Q: What is the target, and where does the binder sit on it?

A: It is a jacalin-like lectin domain protein from Mycena albidolilacea. The binder, a nanobody, lies across strands and adjoining loops that mix hydrophobic, polar and charged side chains. All structures and binding effects discussed here are computed, not measured.

Q: The target sequence is: MTLHGGNGGEPFDDGTGGSVRPRLSAIIVRYGWRLDFIQCQYDDGTFTQGHGGEGGQEQVFQLLPDEHIVSISGRSADEVDGIQFTTNTGRQSPYFGGSGGNAFVDPAPQGMRLYSFRGRSAARVDALAPNWV

The starting nanobody is: QVQLVESGGGLVRPGGSLRLSCAASGSTSRILTYGWYRQAPGKQRELVARILLFGVTKYADSVKGRFTISRDNAKNAVYLQMNSLKPEDTAVYYCNANKYGIDPEEYWGQGTQVTVSS

Modelled complex:
């Protein structure tokens, strides 16, 4: 299990849910030359806390019915430079971020799906890893 | 800082139709999701329908095929078309909105009564 990015910012971990685990329905991002912000929404209308800051441009990646995320990919170094999501149907989000850093791919273990994130953040997202469930 | 105002409730016979409206006002940027919930006397509030920013919807099983949620982002409004109404649909219907951000926020309307009876 690998954090992508660096050691700046403060740690966060949105966890894997409790006995009730709503379905991930959307991911909100802000980005520019780096990933500035990330937050999950679930199909019961609840959100994780938002992680990062107000910089960059904002986009919502909404999952289709019966879709779930099976891989994250991107680029990172001292921070997360960018991120892209791939669903179980093969649909990909836009790439959210810039061209710096080194490429990574973090696929879900077989039969699992993205639930939330853990990482480090301050004004931007300093490090990120998926919480697979 | 967001107000939600429902309208369109009333009394209708079984098999009839109603259209509920909810107008959002105030600081409505970043509202990602609107929903309709209902609460009958002595029961817990339950989801009826939810609609995300780009039109993806979710419905309670009990209303699928009969109810349709829609939204008009330019007007900051959400609607619930209710067809083939049954006595079991009698409830107070509440509009719900969810805003994203570092500290996400949830807003509720005051509710509108729907009564389905002979």
């Amino acid at each position: 299990m690998t954090l992508h990015g660096g050691n700046g910012g403060e740690p966060f971990d949105d966890g894997t849910g409790g006995s009730v685990r709503p379905r991930l329905s959307a991911i909100i991002v802000r980005y520019g030359w780096r990933l500035d912000f990330i937050q999950c929404q679930y199909d019961d209308g609840t959100f994780t806390q938002g992680h990062g800051g107000e910089g960059g441009q904002e986009q919502v990646f909404q999952l289709l019915p019966d879709e779930h995320i099976v891989s994250i990919s991107g680029r990172s170094a001292d921070e997360v430079d960018g991120i892209q999501f791939t669903t179980n149907t093969g649909r990909q989000s836009p790439y959210f971020g810039g061209s710096g850093g080194n490429a990574f791919v973090d696929p879900a273990p077989q039969g699992m799906r993205l639930y939330s994130f853990r990482g480090r953040s301050a004004a931007r997202v300093d490090a990120l890893a998926p919480n697979w469930v | 800082q967001v107000q939600l105002v429902e309208s369109g409730g009333g009394l209708v016979r079984p098999g009839g139709s109603l259209r509920l409206s909810c107008a959002a006002s105030g600081s409505t940027s970043r509202i990602l999701t609107y929903g309709w919930y209902r609460q009958a006397p002595g029961k817990q509030r339950e989801l009826v329908a939810r609609i995300l920013l780009f039109g993806v919807t979710k419905y309670a099983d009990s209303v699928k095929g009969r109810f349709t949620i829609s939204r008009d982002n330019a007007k900051n409004a959400v609607y619930l078309q209710m067809n083939s109404l049954k006595p079991e649909d009698t409830a107070v219907y509440y509009c719900n909105a969810n805003k994203y951000g570092i500290d996400p926020e949830e807003y509720w309307g005051q509710g509108t009564q729907v009564t389905v009876s002979s």

Numbering runs sequentially along each chain, not by an antibody scheme. What does Leu52Tyr + Ile102Leu do to the binder in the first round?

A: The pair is predicted to strengthen binding greatly. In CDR2, Tyr52 keeps leucine's contact with target Gln62, reaches Ser25 and hydrogen-bonds to the Asp43 backbone, though binder Arg50 stops packing against Asp43. In CDR3, Leu102 stays against target Phe37, adds Glu54 and loses a backbone hydrogen bond to Gly50. Neither change can be credited alone, and both enter the parent sequence, the best design so far.

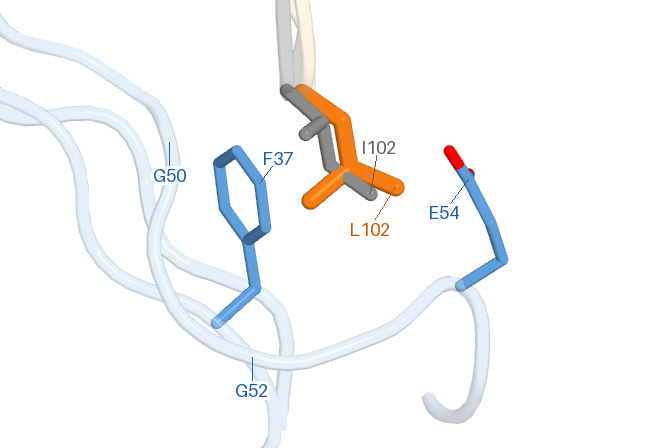
Ile102Leu is shown with the old side chain gray, the new one orange, and target Phe37, Gly50 and Glu54 blue. Each close-up shows one of several predicted models, with close polar atoms joined by dashes; the text goes by what most predictions agree on, which may be fewer bonds.

Q: What about Lys99Leu + Tyr100Ala in CDR3?

A: This is predicted to be severely damaging, and no reliable pose emerges. In the parent sequence, Lys99 only grazes target Phe47, while Tyr100 covers Ile28, Phe47, Glu58 and Val60 and hydrogen-bonds to Glu58. Losing that large side chain is a plausible cause, though not an isolated one.

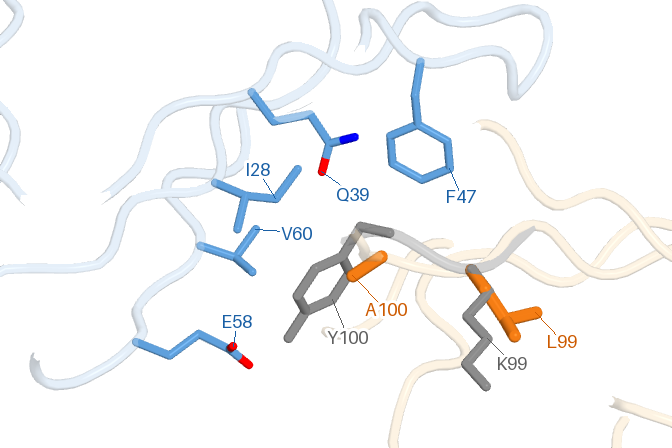
Lys99Leu + Tyr100Ala is overlaid on the parent pose near target Ile28, Phe47, Glu58 and Val60.

Q: How does Asn98Thr + Tyr100Arg fare?

A: It is predicted to destabilize the complex greatly. The changes replace Tyr100 and the CDR3 asparagine that rests on target Gly45 and Phe47. The variant cannot be placed with confidence, and this round alone cannot say which change matters.

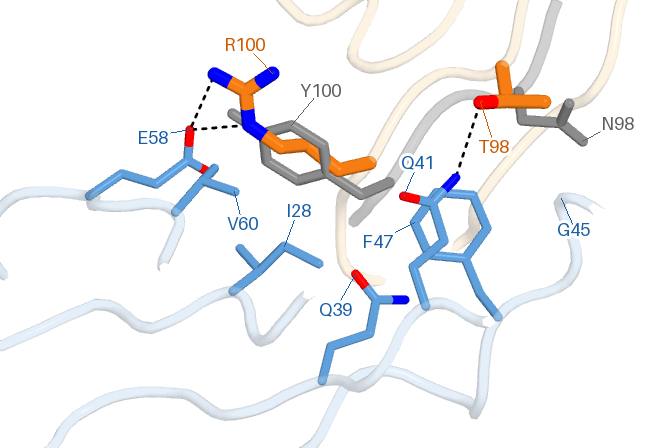
Asn98Thr + Tyr100Arg appears with target Ile28, Gly45, Phe47 and Glu58.

Q: And Asn98Asp on its own?

A: That variant is predicted to bind more weakly. Aspartate touches target Gly45 and Phe47 just as asparagine does, so the contacts do not explain it. Their shapes are similar, which suggests that the neutral amide suits this spot better than a carboxylate.

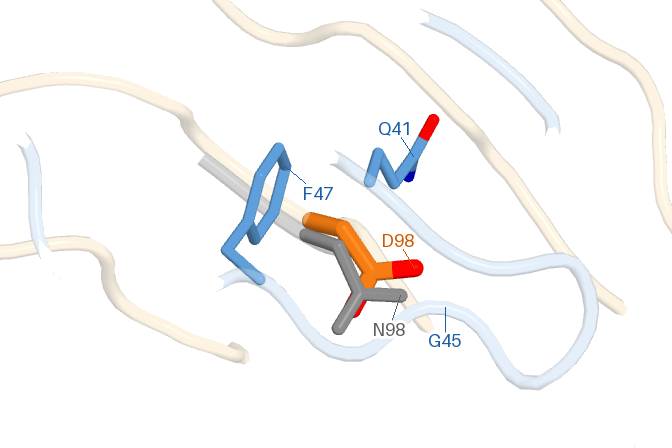
Asn98Asp is shown beside target Gln41, Gly45 and Phe47.

Q: What happens with Lys58Tyr in CDR2?

A: It is predicted to weaken binding. Lys58 forms a salt bridge with target Asp43, whereas tyrosine finds no consistent partner. The lost charge pair probably accounts for the result, and lysine stays.

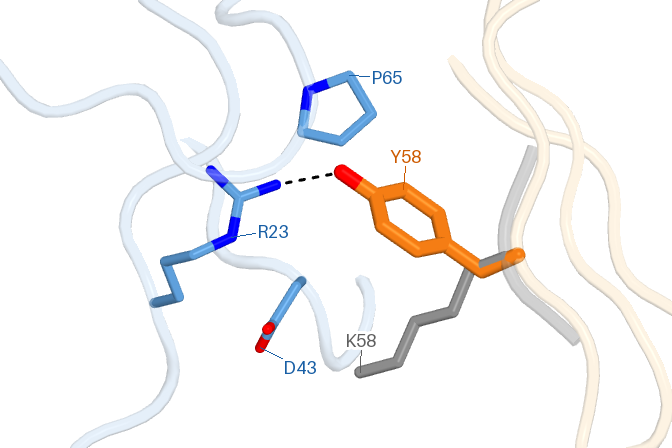
Lys58Tyr is shown with target Arg23, Asp43 and Pro65.

Q: What does Leu102Met do?

A: It is predicted to be tolerated, with essentially no change in binding. Methionine keeps the contact with target Phe37, trades Glu54 for Gly50 and Gly52, and restores the backbone hydrogen bond to Gly50. Either hydrophobic side chain seems to serve, and the parent sequence keeps leucine.

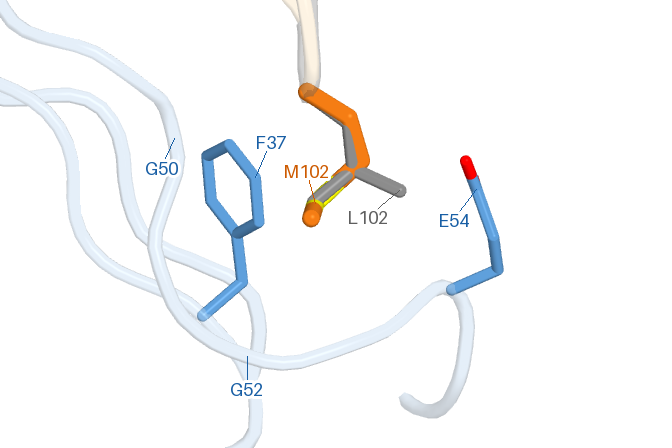
Leu102Met appears among target Phe37, Gly50, Gly52 and Glu54.

Q: What about Tyr100Arg alone?

A: This change is predicted to stabilize the complex, and it joins the parent sequence. Arginine still lies against target Ile28, Phe47 and Glu58, and a salt bridge to Glu58 replaces the hydrogen bond. Its long stem and charged tip plausibly suit a hydrophobic patch with an acidic edge. That apparently outweighs losing its contact with target Val60, along with those of binder Tyr52 with Ser25 and binder Val56 with Pro65. It also points to Asn98Thr as the harmful change in the third round.

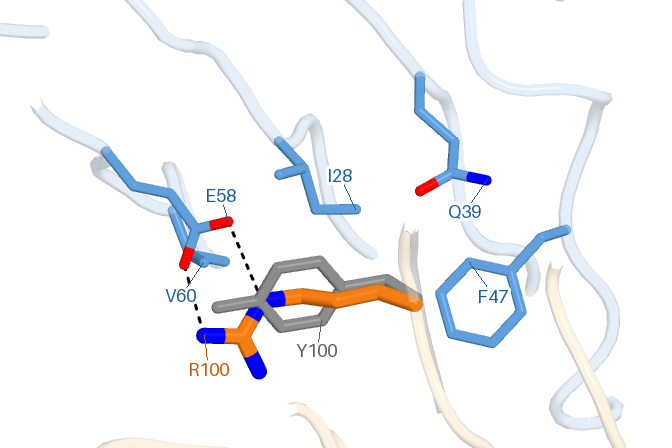
Tyr100Arg is shown with target Ile28, Phe47, Glu58 and Val60.

Q: How does Arg50Lys + Asn98Glu compare with that parent sequence?

A: Binding is predicted to weaken sharply, with no dependable pose. In CDR2, Arg50 hydrogen-bonds to the backbones of target Asp43 and Asp44 and leans on Asp44 and Gly45. Lysine may not reproduce those bonds, and Glu98 would put a longer, charged side chain by target Gly45 and Phe47. Either could be responsible.

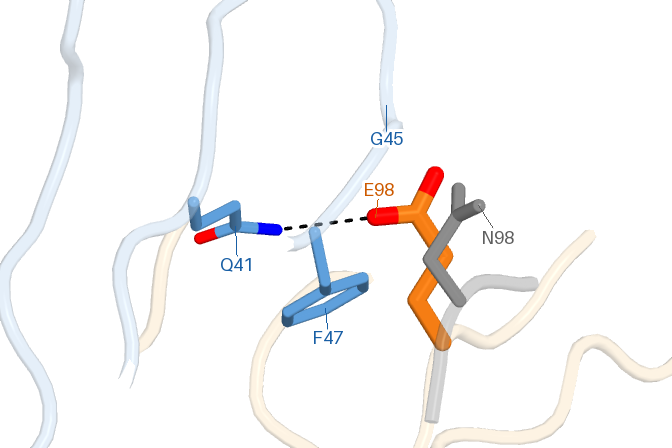
Asn98Glu is shown near target Gln41, Gly45 and Phe47.

Q: And Asn98Tyr?

A: It is predicted to be highly damaging. Tyrosine still meets target Gly45 and Phe47, and binder Tyr52 even gains a contact with target Gln41, so the contacts offer no explanation. Together with threonine and aspartate, it suggests that this position needs both asparagine's shape and its chemistry.

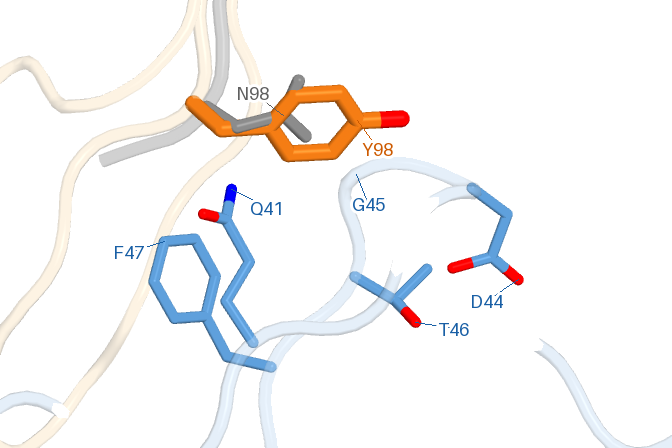
Asn98Tyr appears with target Gln41, Asp44, Gly45 and Phe47.

Q: What comes of Leu32Glu in CDR1?

A: The variant is predicted to bind far more weakly, and its placement is uncertain. Leu32 nestles among target Ile28, Gln41, Phe47 and Val60. Burying a charge on this mostly hydrophobic surface is probably costly, because glutamate must shed water without gaining a positive partner.

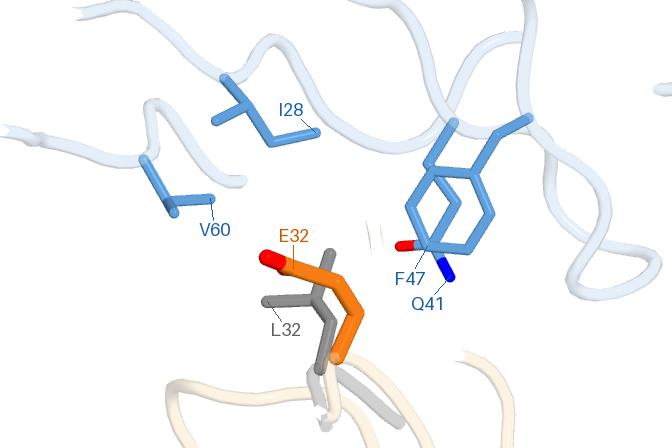
Leu32Glu is overlaid on the parent pose among target Ile28, Gln41, Phe47 and Val60.

Q: What does the round with Tyr52Gln + Gly101His show?

A: The pair is predicted to destabilize the complex severely, leaving no trustworthy pose. In the parent sequence, Tyr52 bonds to the backbone of target Asp43 and touches Gln62, while the backbone of binder Gly101 bonds to target Gln39. Glutamine may lack tyrosine's reach, or histidine may crowd CDR3; the effects cannot be separated.

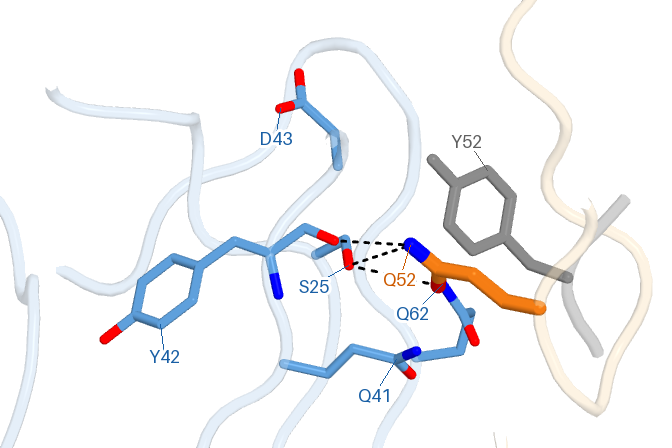
Tyr52Gln is shown with target Ser25, Gln41, Asp43 and Gln62.

Q: How about Leu32Met + Lys99Tyr?

A: Together they are predicted to weaken binding greatly. Met32 keeps leucine's four target neighbours, and Tyr99, like lysine, only brushes target Phe47. Elsewhere, binder Tyr52 and Phe54 gain contacts with target Gln41 and Val60 respectively, but binder Lys58 loses its salt bridge to Asp43. That loss may contribute, though it cannot be pinned on either change.

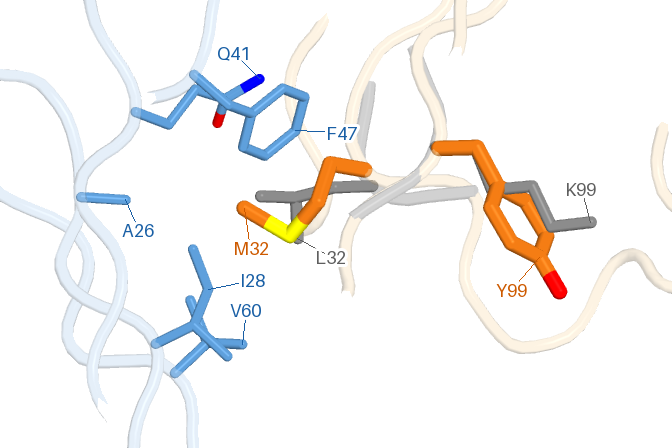
Leu32Met + Lys99Tyr appears with target Ile28, Gln41, Phe47 and Val60.

Q: What is the effect of Tyr52Lys + Phe54Lys?

A: It is predicted to be very damaging, and no clear binding arrangement emerges. Both CDR2 rings rest against target Gln62 in the parent sequence. Flexible lysines probably replace that flat packing poorly, and tyrosine's hydrogen bond to target Asp43 may go unreplaced.

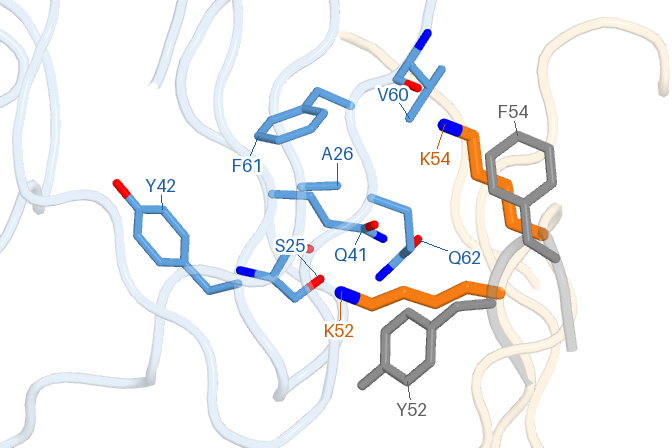
Tyr52Lys + Phe54Lys is overlaid on the parent pose near target Ser25, Gln41, Val60 and Gln62.

Q: And Leu102Gly?

A: This variant is predicted to bind much more weakly and cannot be reliably positioned. Glycine removes the side chain that meets target Phe37 and Glu54, and may loosen the loop. Since methionine is tolerated, hydrophobic bulk seems to matter here.

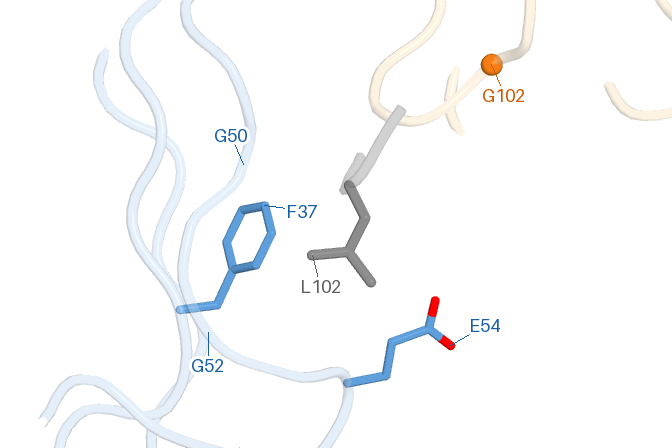
Leu102Gly is overlaid on the parent pose beside target Phe37, Gly50 and Glu54.

Q: What about Tyr52Arg + Asn98His?

A: These changes are predicted to destabilize the complex greatly. They remove the tyrosine at target Asp43 and Gln62 and the asparagine at target Gly45 and Phe47. Without a credible pose the cause stays open, although the result fits the earlier sensitivity of binder position 98.

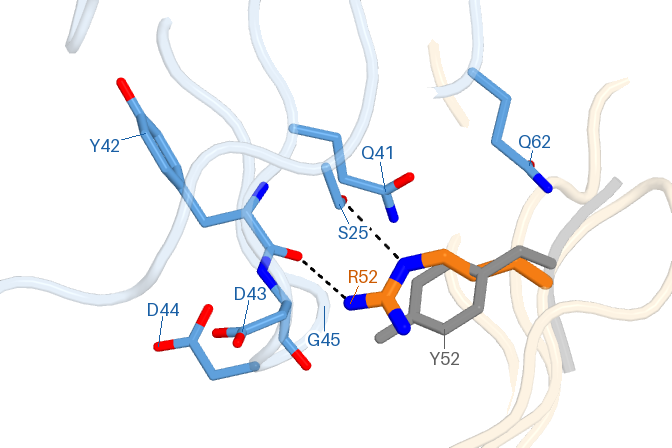
Tyr52Arg is shown with target Gln41, Asp43, Asp44 and Gln62.

Q: Which design is best overall?

A: The one carrying Leu52Tyr + Tyr100Arg + Ile102Leu. It is predicted to bind far more tightly than the starting nanobody, with moderate confidence in the modelled interface.

Its sequence is: QVQLVESGGGLVRPGGSLRLSCAASGSTSRILTYGWYRQAPGKQRELVARIYLFGVTKYADSVKGRFTISRDNAKNAVYLQMNSLKPEDTAVYYCNANKRGLDPEEYWGQGTQVTVSS

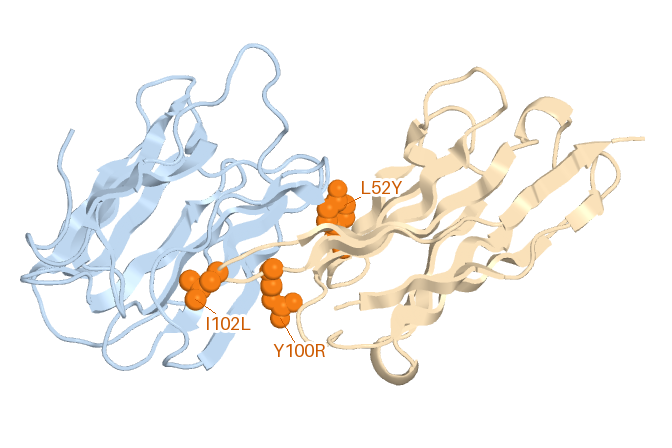
The whole complex shows the target in pale blue and the binder in pale orange, with Leu52Tyr + Tyr100Arg + Ile102Leu as orange spheres.

Q: What does this target want from a binder?

A: The predictions favor covering the hydrophobic patch around target Ile28 and Phe47 with binder Leu32 and Arg100, whose positive tip pairs with target Glu58. Beside target Gly45 and Phe47, they favor the small, neutral amide of Asn98. Against target Phe37, binder position 102 suits a sizeable hydrophobic side chain such as leucine or methionine.

At the target's Asp43 and Asp44 loop, they favor the positive charge of Lys58. The best design also has Arg50 and Tyr52 bonding to that loop's backbone, Tyr52 and Phe54 against target Gln62, and Gly101 bonding to target Gln39, though evidence for these comes only from paired changes.

The predictions argue against an acid at binder position 32, tyrosine at 58, glycine at 102, and replacing Asn98, even with a residue that keeps the same contacts.